The target was a DNA-binding MarR family transcriptional regulator from Pseudomonadota, or possibly one domain of it: MAKPDAPCEALKLDNQLCFALYSTSLQMTKVYKPLLQELGLTYPQYIAMLVLWEEDGITVGEISSRMLTDPGSLTPLLKRLEAEGLITRTRSQADERVVQLRLTDKGRELRRQAESIPACILATSGLTLDSLQRLQGELVDLREHLQAP

The starting design was an 84-residue minibinder: SARAEYRAQLFPLARQAFKMAARVMDPGLSPEEQRRALRDYRLVFGAVTPMIQRFVDRTGDPELRRVLARLRRTFAEVERYAAQ

Folding the sequences together gives this model.
Amino acid sequence: MAKPDAPCEALKLDNQLCFALYSTSLQMTKVYKPLLQELGLTYPQYIAMLVLWEEDGITVGEISSRMLTDPGSLTPLLKRLEAEGLITRTRSQADERVVQLRLTDKGRELRRQAESIPACILATSGLTLDSLQRLQGELVDLREHLQAP
Amino acid sequence: SARAEYRAQLFPLARQAFKMAARVMDPGLSPEEQRRALRDYRLVFGAVTPMIQRFVDRTGDPELRRVLARLRRTFAEVERYAAQ
């Protein structure tokens, strides 16, 4: 293996945005874990519940679009949420191939406990709300550019 | 354990709330900076305090009971400071 005479600045790990995003995501998951365990949720289940707390009665296709994933990958997660009594999954009368998702009373009540989580994340981040919102906006902009055809 | 991990997370959250309270009461802040710091502090206090209260209610934890009392005294201090 050839020994480098000088470090390549562009290839240093500390200069890699991809690693910053990846490692931040791992740390966020660790922060969420104990908070979500109090609610009986995994992180992907929490994201799904966030969508349903905004809009109940949506289809699997609609929630998968909101979660930026494919419907097939969500089916096991949604079945688990149903088994836990947080949602119901029912076939549409208009098209029985379409599965609609609704919150149960237990699922609606869980929202109250979840309402503290965003402020806990703000506190843990060490950022101001304004800085966190700017960071989120920049990340959304990047994601949209990466998704552009 | 899950309870022990959750308990351990409550102390850093309280510490951050105290740090944010100190920022609100920093006389070097402009009025706009203070308003934003107060908004952020109220959000964090409003979330963290009920979490700690519920844990104390369930467990009787004496250390977190003392932390909770201190959080409430600090909140009253911040609100008095911000009202002047």
């Amino acid at each position: 293996m050839a020994k480098p005479d000088a470090p390549c600045e562009a290839l240093k790990l500390d200069n890699q945005l991809c690693f910053a995003l990846y490692s931040t995501s791992l740390q966020m998951t660790k922060v969420y874990k104990p908070l979500l365990q109090e609610l009986g949720l995994t992180y992907p289940q929490y994201i799904a519940m966030l969508v349903l707390w905004e809009e109940d009665g949506i289809t699997v296709g609609e929630i998968s679009s909101r979660m930026l994933t494919d419907p097939g990958s969500l089916t096991p997660l949604l079945k688990r949420l149903e088994a836990e009594g947080l949602i119901t999954r029912t076939r549409s009368q208009a098209d029985e191939r379409v599965v609609q998702l609704r919150l149960t009373d237990k699922g609606r009540e869980l929202r109250r406990q979840a309402e503290s989580i965003p402020a806990c994340i703000l506190a843990t981040s060490g950022l101001t709300l304004d800085s966190l919102q700017r960071l989120q906006g920049e990340l959304v902009d990047l994601r949209e550019h990466l998704q552009a055809p | 354990s899950a309870r022990a991990e959750y308990r351990a997370q409550l102390f850093p959250l309280a510490r951050q709330a105290f740090k944010m309270a100190a920022r609100v009461m920093d006389p070097g802040l402009s009025p706009e900076e203070q308003r934003r710091a107060l908004r952020d502090y109220r959000l964090v206090f409003g979330a963290v305090t009920p979490m700690i209260q519920r844990f104390v209610d369930r467990t009787g934890d004496p250390e977190l009971r003392r932390v909770l009392a201190r959080l409430r005294r600090t909140f009253a201090e911040v609100e008095r400071y911000a009202a002047q």

The site was largely helical and comprised two stretches of the target, V31 to E38 and Q113 to D130. Nonpolar residues such as L35, C120, L122, A123 and L129 lay alongside the acidic E38 and D130, and the binder met them with its first two helices. All structures and binding outcomes described here were computed, and none was measured. Each round made several changes to the parent sequence, the best binder up to that point, and was judged against it.

Round 1 introduced E5P and L13F into the first helix. E5 had grazed target P34 and Q37, and L13 had rested against target C120. Predicted affinity was lower. F13 reached target L35 as well as C120, while P5 only brushed P34. The ring may have been too bulky, or proline, which lacks a backbone NH, may have disturbed the helix.

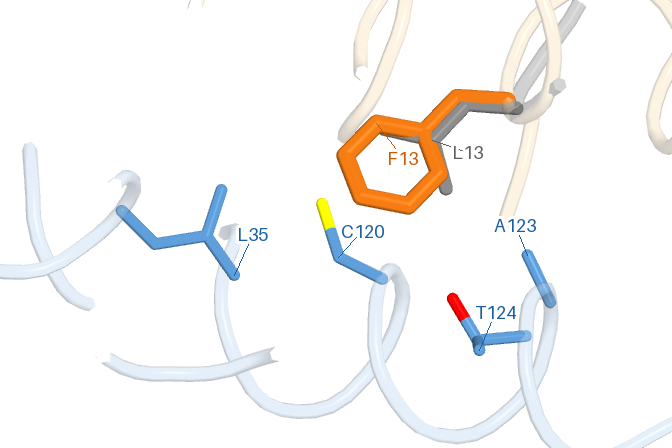
L13F beside target L35, C120, A123 and T124, with the old side chain in gray, the new one in orange and the target's residues in blue. In every panel, a dashed line is a polar contact in that particular model; the description keeps to bonds found in a majority of the models.

Round 2 combined E5I, at the same marginal position, with Q16E and V44M. Both Q16 and V44 had lain against target A123, and V44 also against L122. The variant was far inferior by the score and could not be placed reliably on the target. A charge or a longer side chain may have fitted poorly on this nonpolar patch.

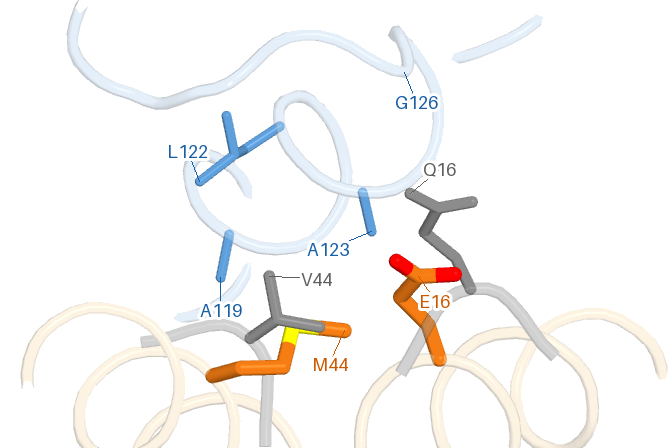
V44M and Q16E near target A119, L122 and A123.

In round 3, Y6I, L13A and R39V altered three contacts: Y6 with target P34, L35 and E38, L13 with target C120, and R39 with target L129 and, through a salt bridge, D130. The modelled interaction became much weaker, with no dependable binding geometry. All three replacements were smaller, so packing and an ion pair were probably lost together.

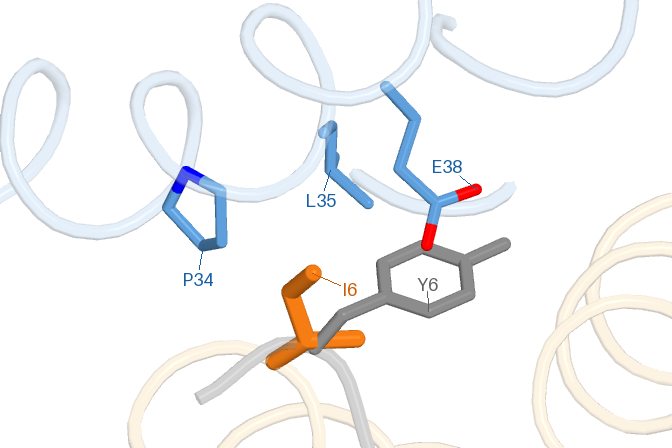
Y6I beside target P34, L35 and E38.

Round 4 tested L13V, A47G and R54N. L13 had contacted target C120 and A47 target S116, whereas R54 had no stable partner. Predicted affinity rose, and the variant became the parent sequence. V13 lightly touched target C120, A123 and T124, the backbone of G47 hydrogen-bonded to S116, and N54 remained unengaged. Smaller side chains may have let the helices settle closer.

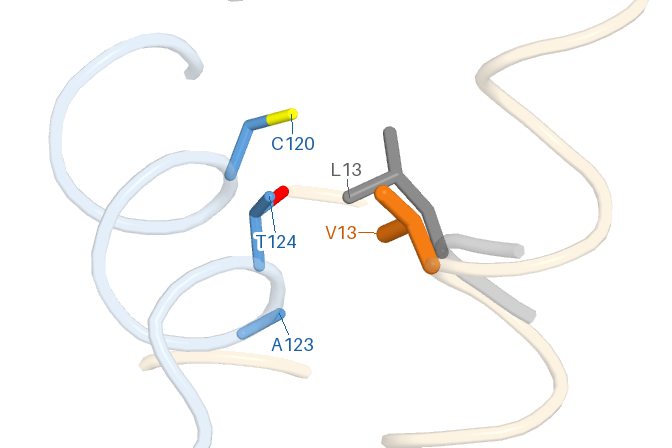
L13V with target C120, A123 and T124.

A2L, D40R and R58M followed in round 5. A2 had skimmed target Q37, D40 had packed against target L129 and hydrogen-bonded to its backbone, and R58 had formed a salt bridge with target E38. Together the changes were expected to hurt greatly, and the binder's position became uncertain. Arginine cannot accept a hydrogen bond as aspartate does, and methionine cannot form an ion pair, so two polar anchors were probably removed.

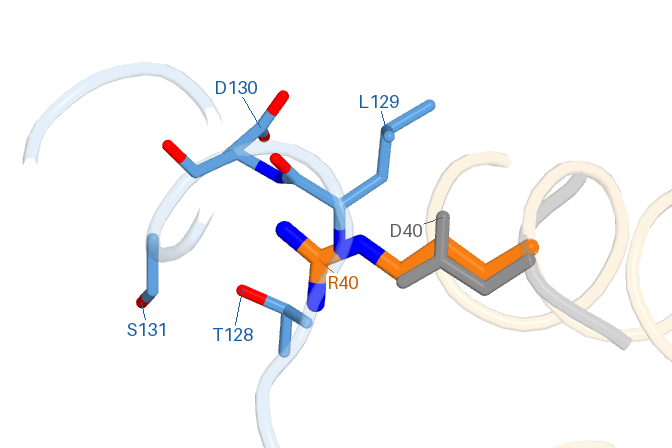
D40R, laid onto the earlier design's pose, near target T128, L129 and D130.

Round 6 paired R39K, at the salt bridge to target D130, with L43R, where leucine had made slight contact with target A119 and L129. Predicted affinity fell sharply, and no reliable complex emerged. Lysine retains the charge but lacks arginine's broad hydrogen-bonding group, and R43 may have pushed a charge into nonpolar surroundings.

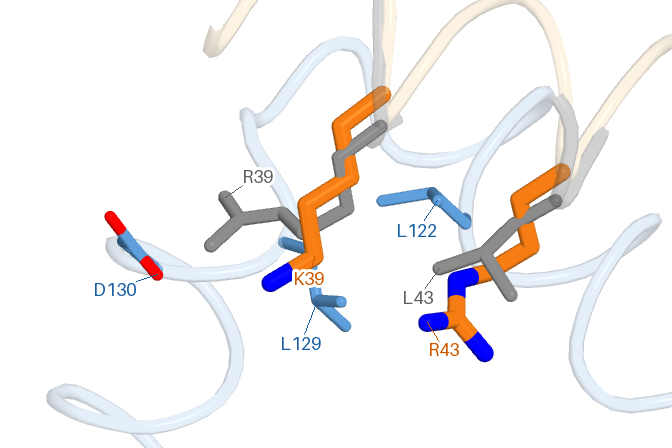
L43R and R39K near target L122, L129 and D130.

Round 7 applied V13F to the light contact around target C120, and R39E to the arginine that held target L129 and D130. The result was far inferior by the score. F13 packed against target L35 and C120, and binder L43 gained target L122, but E39 had no lasting contact. Repulsion from D130 was a likely cause, perhaps compounded by crowding at position 13.

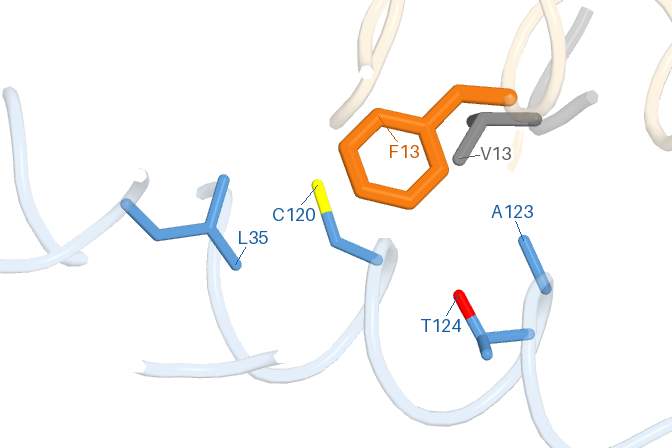
V13F among target L35, C120, A123 and T124.

In round 8, R39F again replaced the partner of target D130, while V44I enlarged the residue lying on target L122 and A123. The modelled interaction weakened markedly. I44 kept both contacts and F39 still lay against target L129, but the salt bridge was gone, suggesting that packing could not substitute for it.

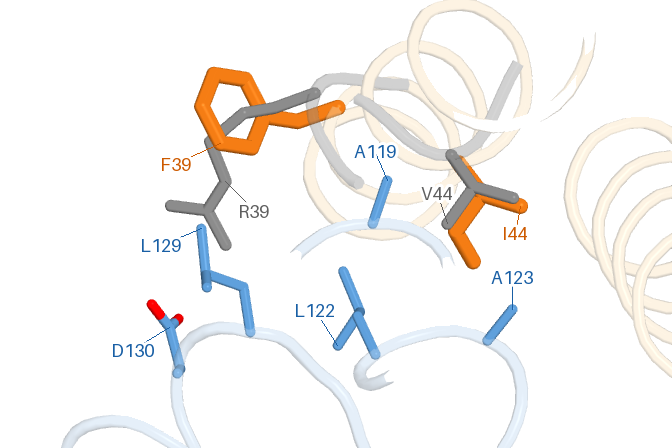
V44I and R39F with target L122, A123, L129 and D130.

Round 9 made G47D and R58K. The backbone of G47 had bonded to target S116, and R58 had paired with target E38. Predicted affinity was much lower, and the arrangement of the complex was unresolved. Aspartate may have been too large and too charged for so close an approach, and lysine may have bridged to E38 less well.

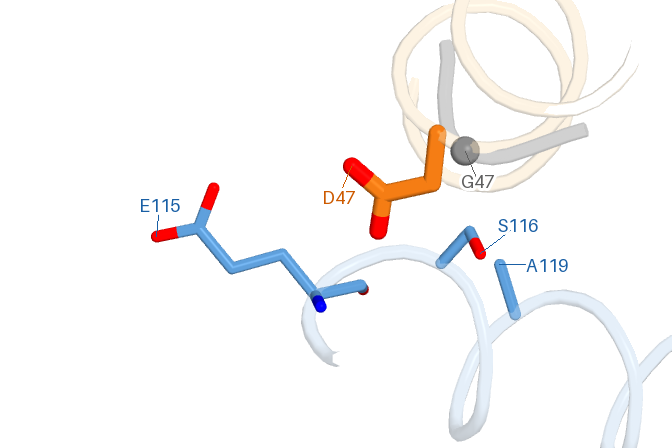
G47D near target E115, S116 and A119.

Round 10 substituted Q16M at the contact with target A123 and R58F at the salt bridge to target E38. This pair was expected to hurt severely, and it gave no trustworthy placement. Loss of the charge opposite E38 was a plausible reason, although methionine may have contributed.

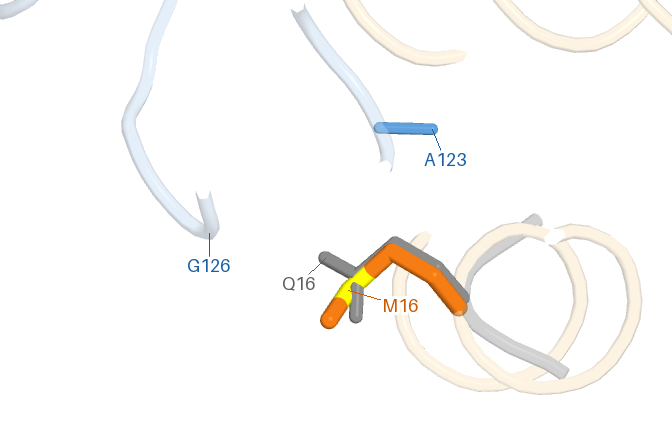
Q16M near target A123 and G126.

R39K and D40M, in round 11, changed neighbouring residues that had gripped target D130 and L129. The modelled interaction was far weaker, without a well-defined position for the binder. Methionine could not reproduce aspartate's hydrogen bond to the L129 backbone, and lysine may again have been a poor stand-in for arginine.

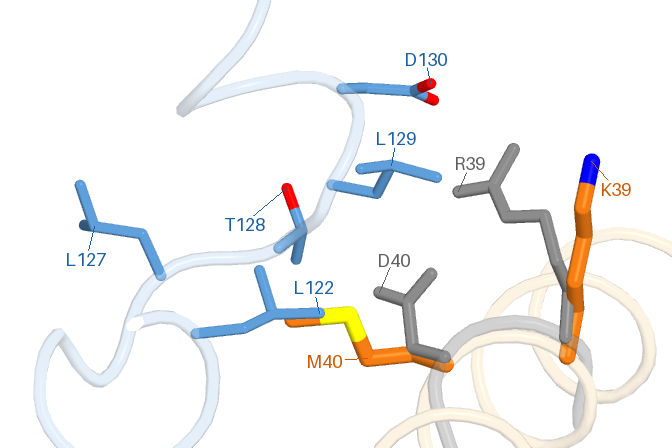
D40M and R39K beside target T128, L129 and D130.

Round 12 comprised Y6F, V13L and Q16R. Y6 had covered target P34, L35 and E38, V13 had brushed the area around target C120, and Q16 had touched target A123. Predicted affinity was essentially unchanged, so the parent sequence was retained. F6 kept L35 and E38, L13 packed against C120, and R16 stayed on A123, while binder L43 and M51 gained target L122 and L35, respectively. The largely preserved packing suggested that the tyrosine hydroxyl was dispensable.

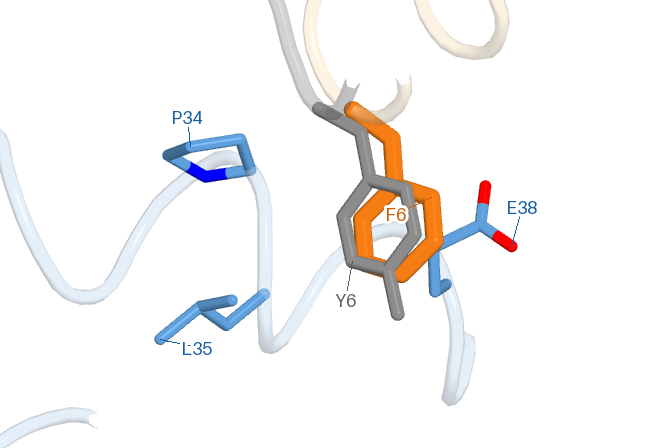
Y6F with target P34, L35 and E38.

Round 13 introduced Q9M and N54R. Q9 had hydrogen-bonded to the backbone of target V31 and lain against L35, while N54 had been unengaged. The variant was superior by the score and became the parent sequence. M9 gave up the hydrogen bond but kept L35, and the restored R54 now packed against target Q113 and hydrogen-bonded to S116. Either methionine's fit to a nonpolar surface or arginine's reach could have accounted for the gain.

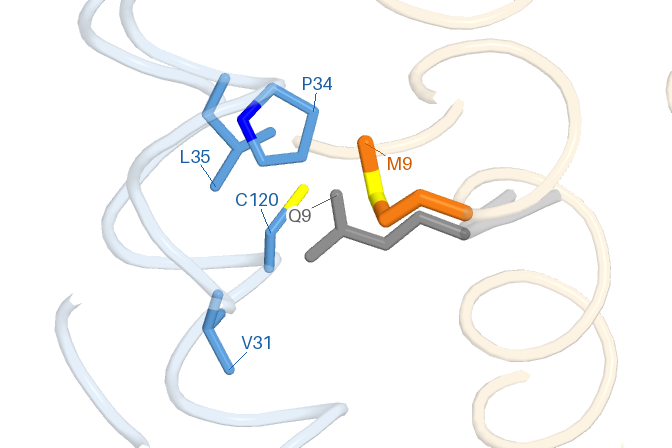
Q9M beside target V31, P34, L35 and C120.

In round 14 the changes were Q16R, at target A123, E32D, which replaced a residue without a steady partner, and G47A, at the backbone bond to target S116. Predicted affinity dropped steeply. R16 kept A123, D32 remained unengaged, A47 packed against S116 in place of the bond, and binder R54 lost its packing on target Q113. These modest shifts did not explain so large a decline.

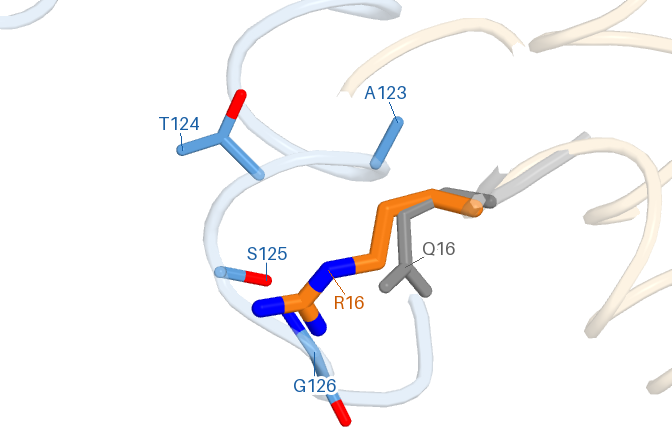
Q16R near target A123, T124 and G126.

Round 15 combined F11L, Q16R and M51V. F11 had no regular target contact, Q16 had met target A123, and M51 had spanned target S116 and C120. The modelled interaction grew weaker. L11 stayed unengaged, R16 added target G126 and binder V48 gained C120, but V51 scarcely reached its two partners and binder R54 again slipped off target Q113. Valine was probably too short to fill methionine's space.

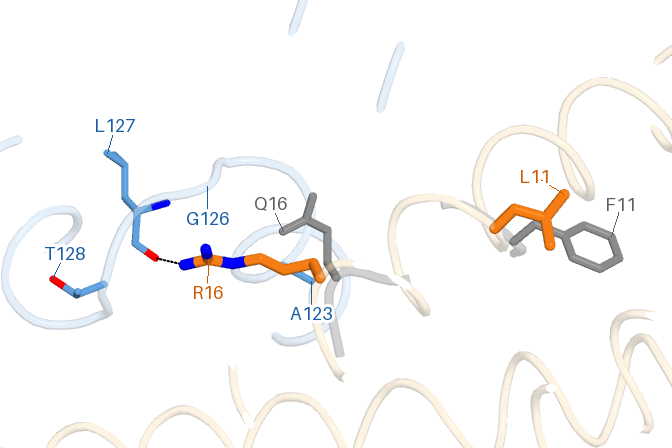
Q16R and F11L with target A123, G126 and L127.

Round 16 brought together P12H, G47A and P50K. Neither proline had held a stable contact, and G47 had bonded to target S116. The set was expected to help and was carried forward as the parent sequence. H12 packed against target T124, A47 lay on S116, and K50 grazed S116. Binder M9, V13 and D40 gained packing on target V31, C120 and L122, respectively, while Y6 lost target P34. Removing two prolines may have regularized the helices and improved their seating. G47A had also appeared in round 14, so its own effect remained unclear.

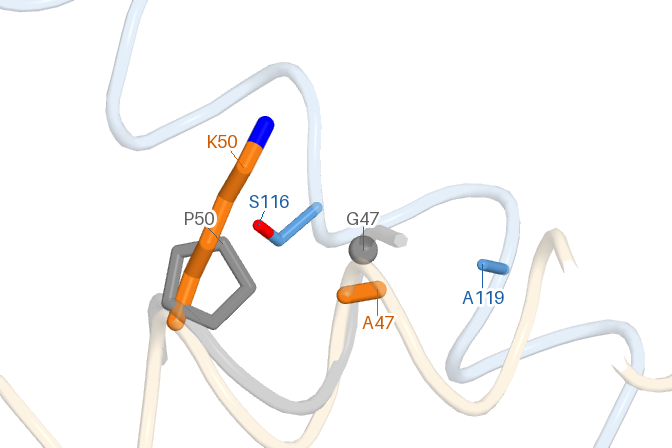
G47A and P50K beside target S116 and A119.

Round 17 tested V13L, at the contact with target C120, and K19P, where lysine had no consistent partner. The variant was about level by the score and was not adopted. L13 kept C120, P19 was unengaged, and binder H12 lost target T124. Position 13 appeared to accept either aliphatic residue, and the histidine contact was perhaps not essential.

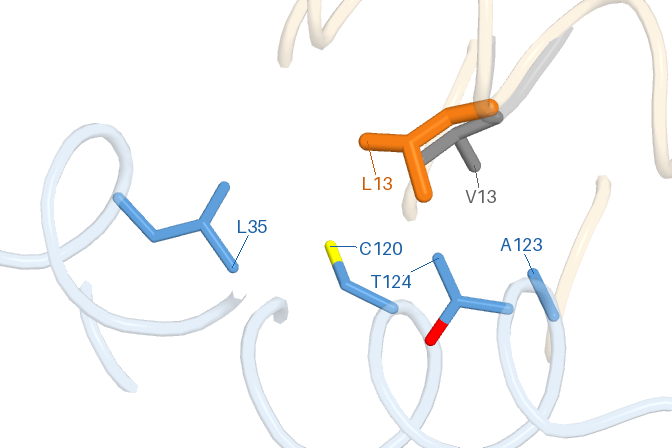
V13L among target L35, C120, A123 and T124.

Round 18 made Y6R, M51Y and R54Q. Y6 had lain on target L35 and E38, M51 on target S116 and C120, and R54 on target Q113. Predicted affinity declined. R6 formed a salt bridge with E38 and bonded to the backbone of target P34, and Q54 hydrogen-bonded to Q113. Y51 added packing on target L35 and I117 and bonds to the backbones of Q113 and I117. Binder E5 and K50 also found polar partners, but V13 and D40 lost packing on target C120 and L122. The bulky tyrosine may have shifted the binder, at a cost the new bonds did not repay.

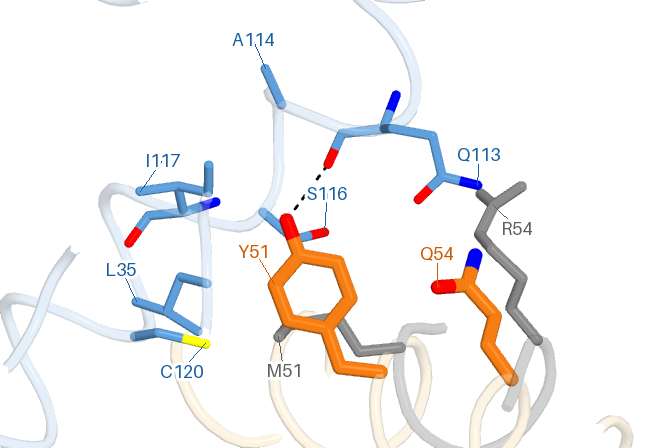
M51Y and R54Q with target L35, Q113, S116, I117 and C120.

The best design overall was that of round 16, which was far superior to the start by the score and had a confidently predicted interface. With positions 47 and 54 back at their original residues, it differed from the start only by Q9M, P12H, L13V and P50K.

Its sequence was: SARAEYRAMLFHVARQAFKMAARVMDPGLSPEEQRRALRDYRLVFGAVTKMIQRFVDRTGDPELRRVLARLRRTFAEVERYAAQ

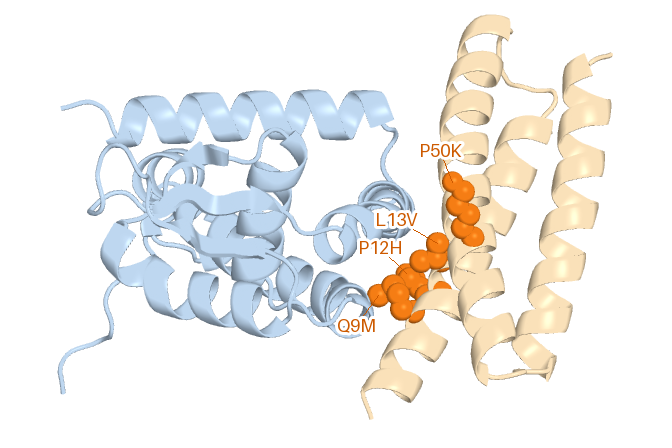
The whole final complex, with the target in pale blue, the binder in pale orange and the side chains that differ from the start as orange spheres.

The predictions favored a closely fitted, mostly nonpolar centre held by polar anchors, although no change was tested alone. The anchors were binder R36 and R39 opposite target D130, D40 at the backbone of target L129, and R58 opposite target E38. Every variant that replaced R39, D40 or R58 had much lower predicted affinity, even when lysine preserved an arginine's charge.

Between these anchors, the preferred binder residues were an aromatic at position 6 and methionine at 9 over target L35, valine or leucine at 13 on target C120, and Q16 and V44 on target A123. Glycine or alanine at 47 and methionine at 51 suited target S116, while R54 reached target Q113, and H12 and K50 were favored together over the original prolines. The predictions argued against phenylalanine at 13, charge at 43 or 47, larger residues at 44, and shortening or enlarging M51. Additional contacts did not by themselves raise predicted affinity, and the favored designs gained theirs while keeping the anchors intact.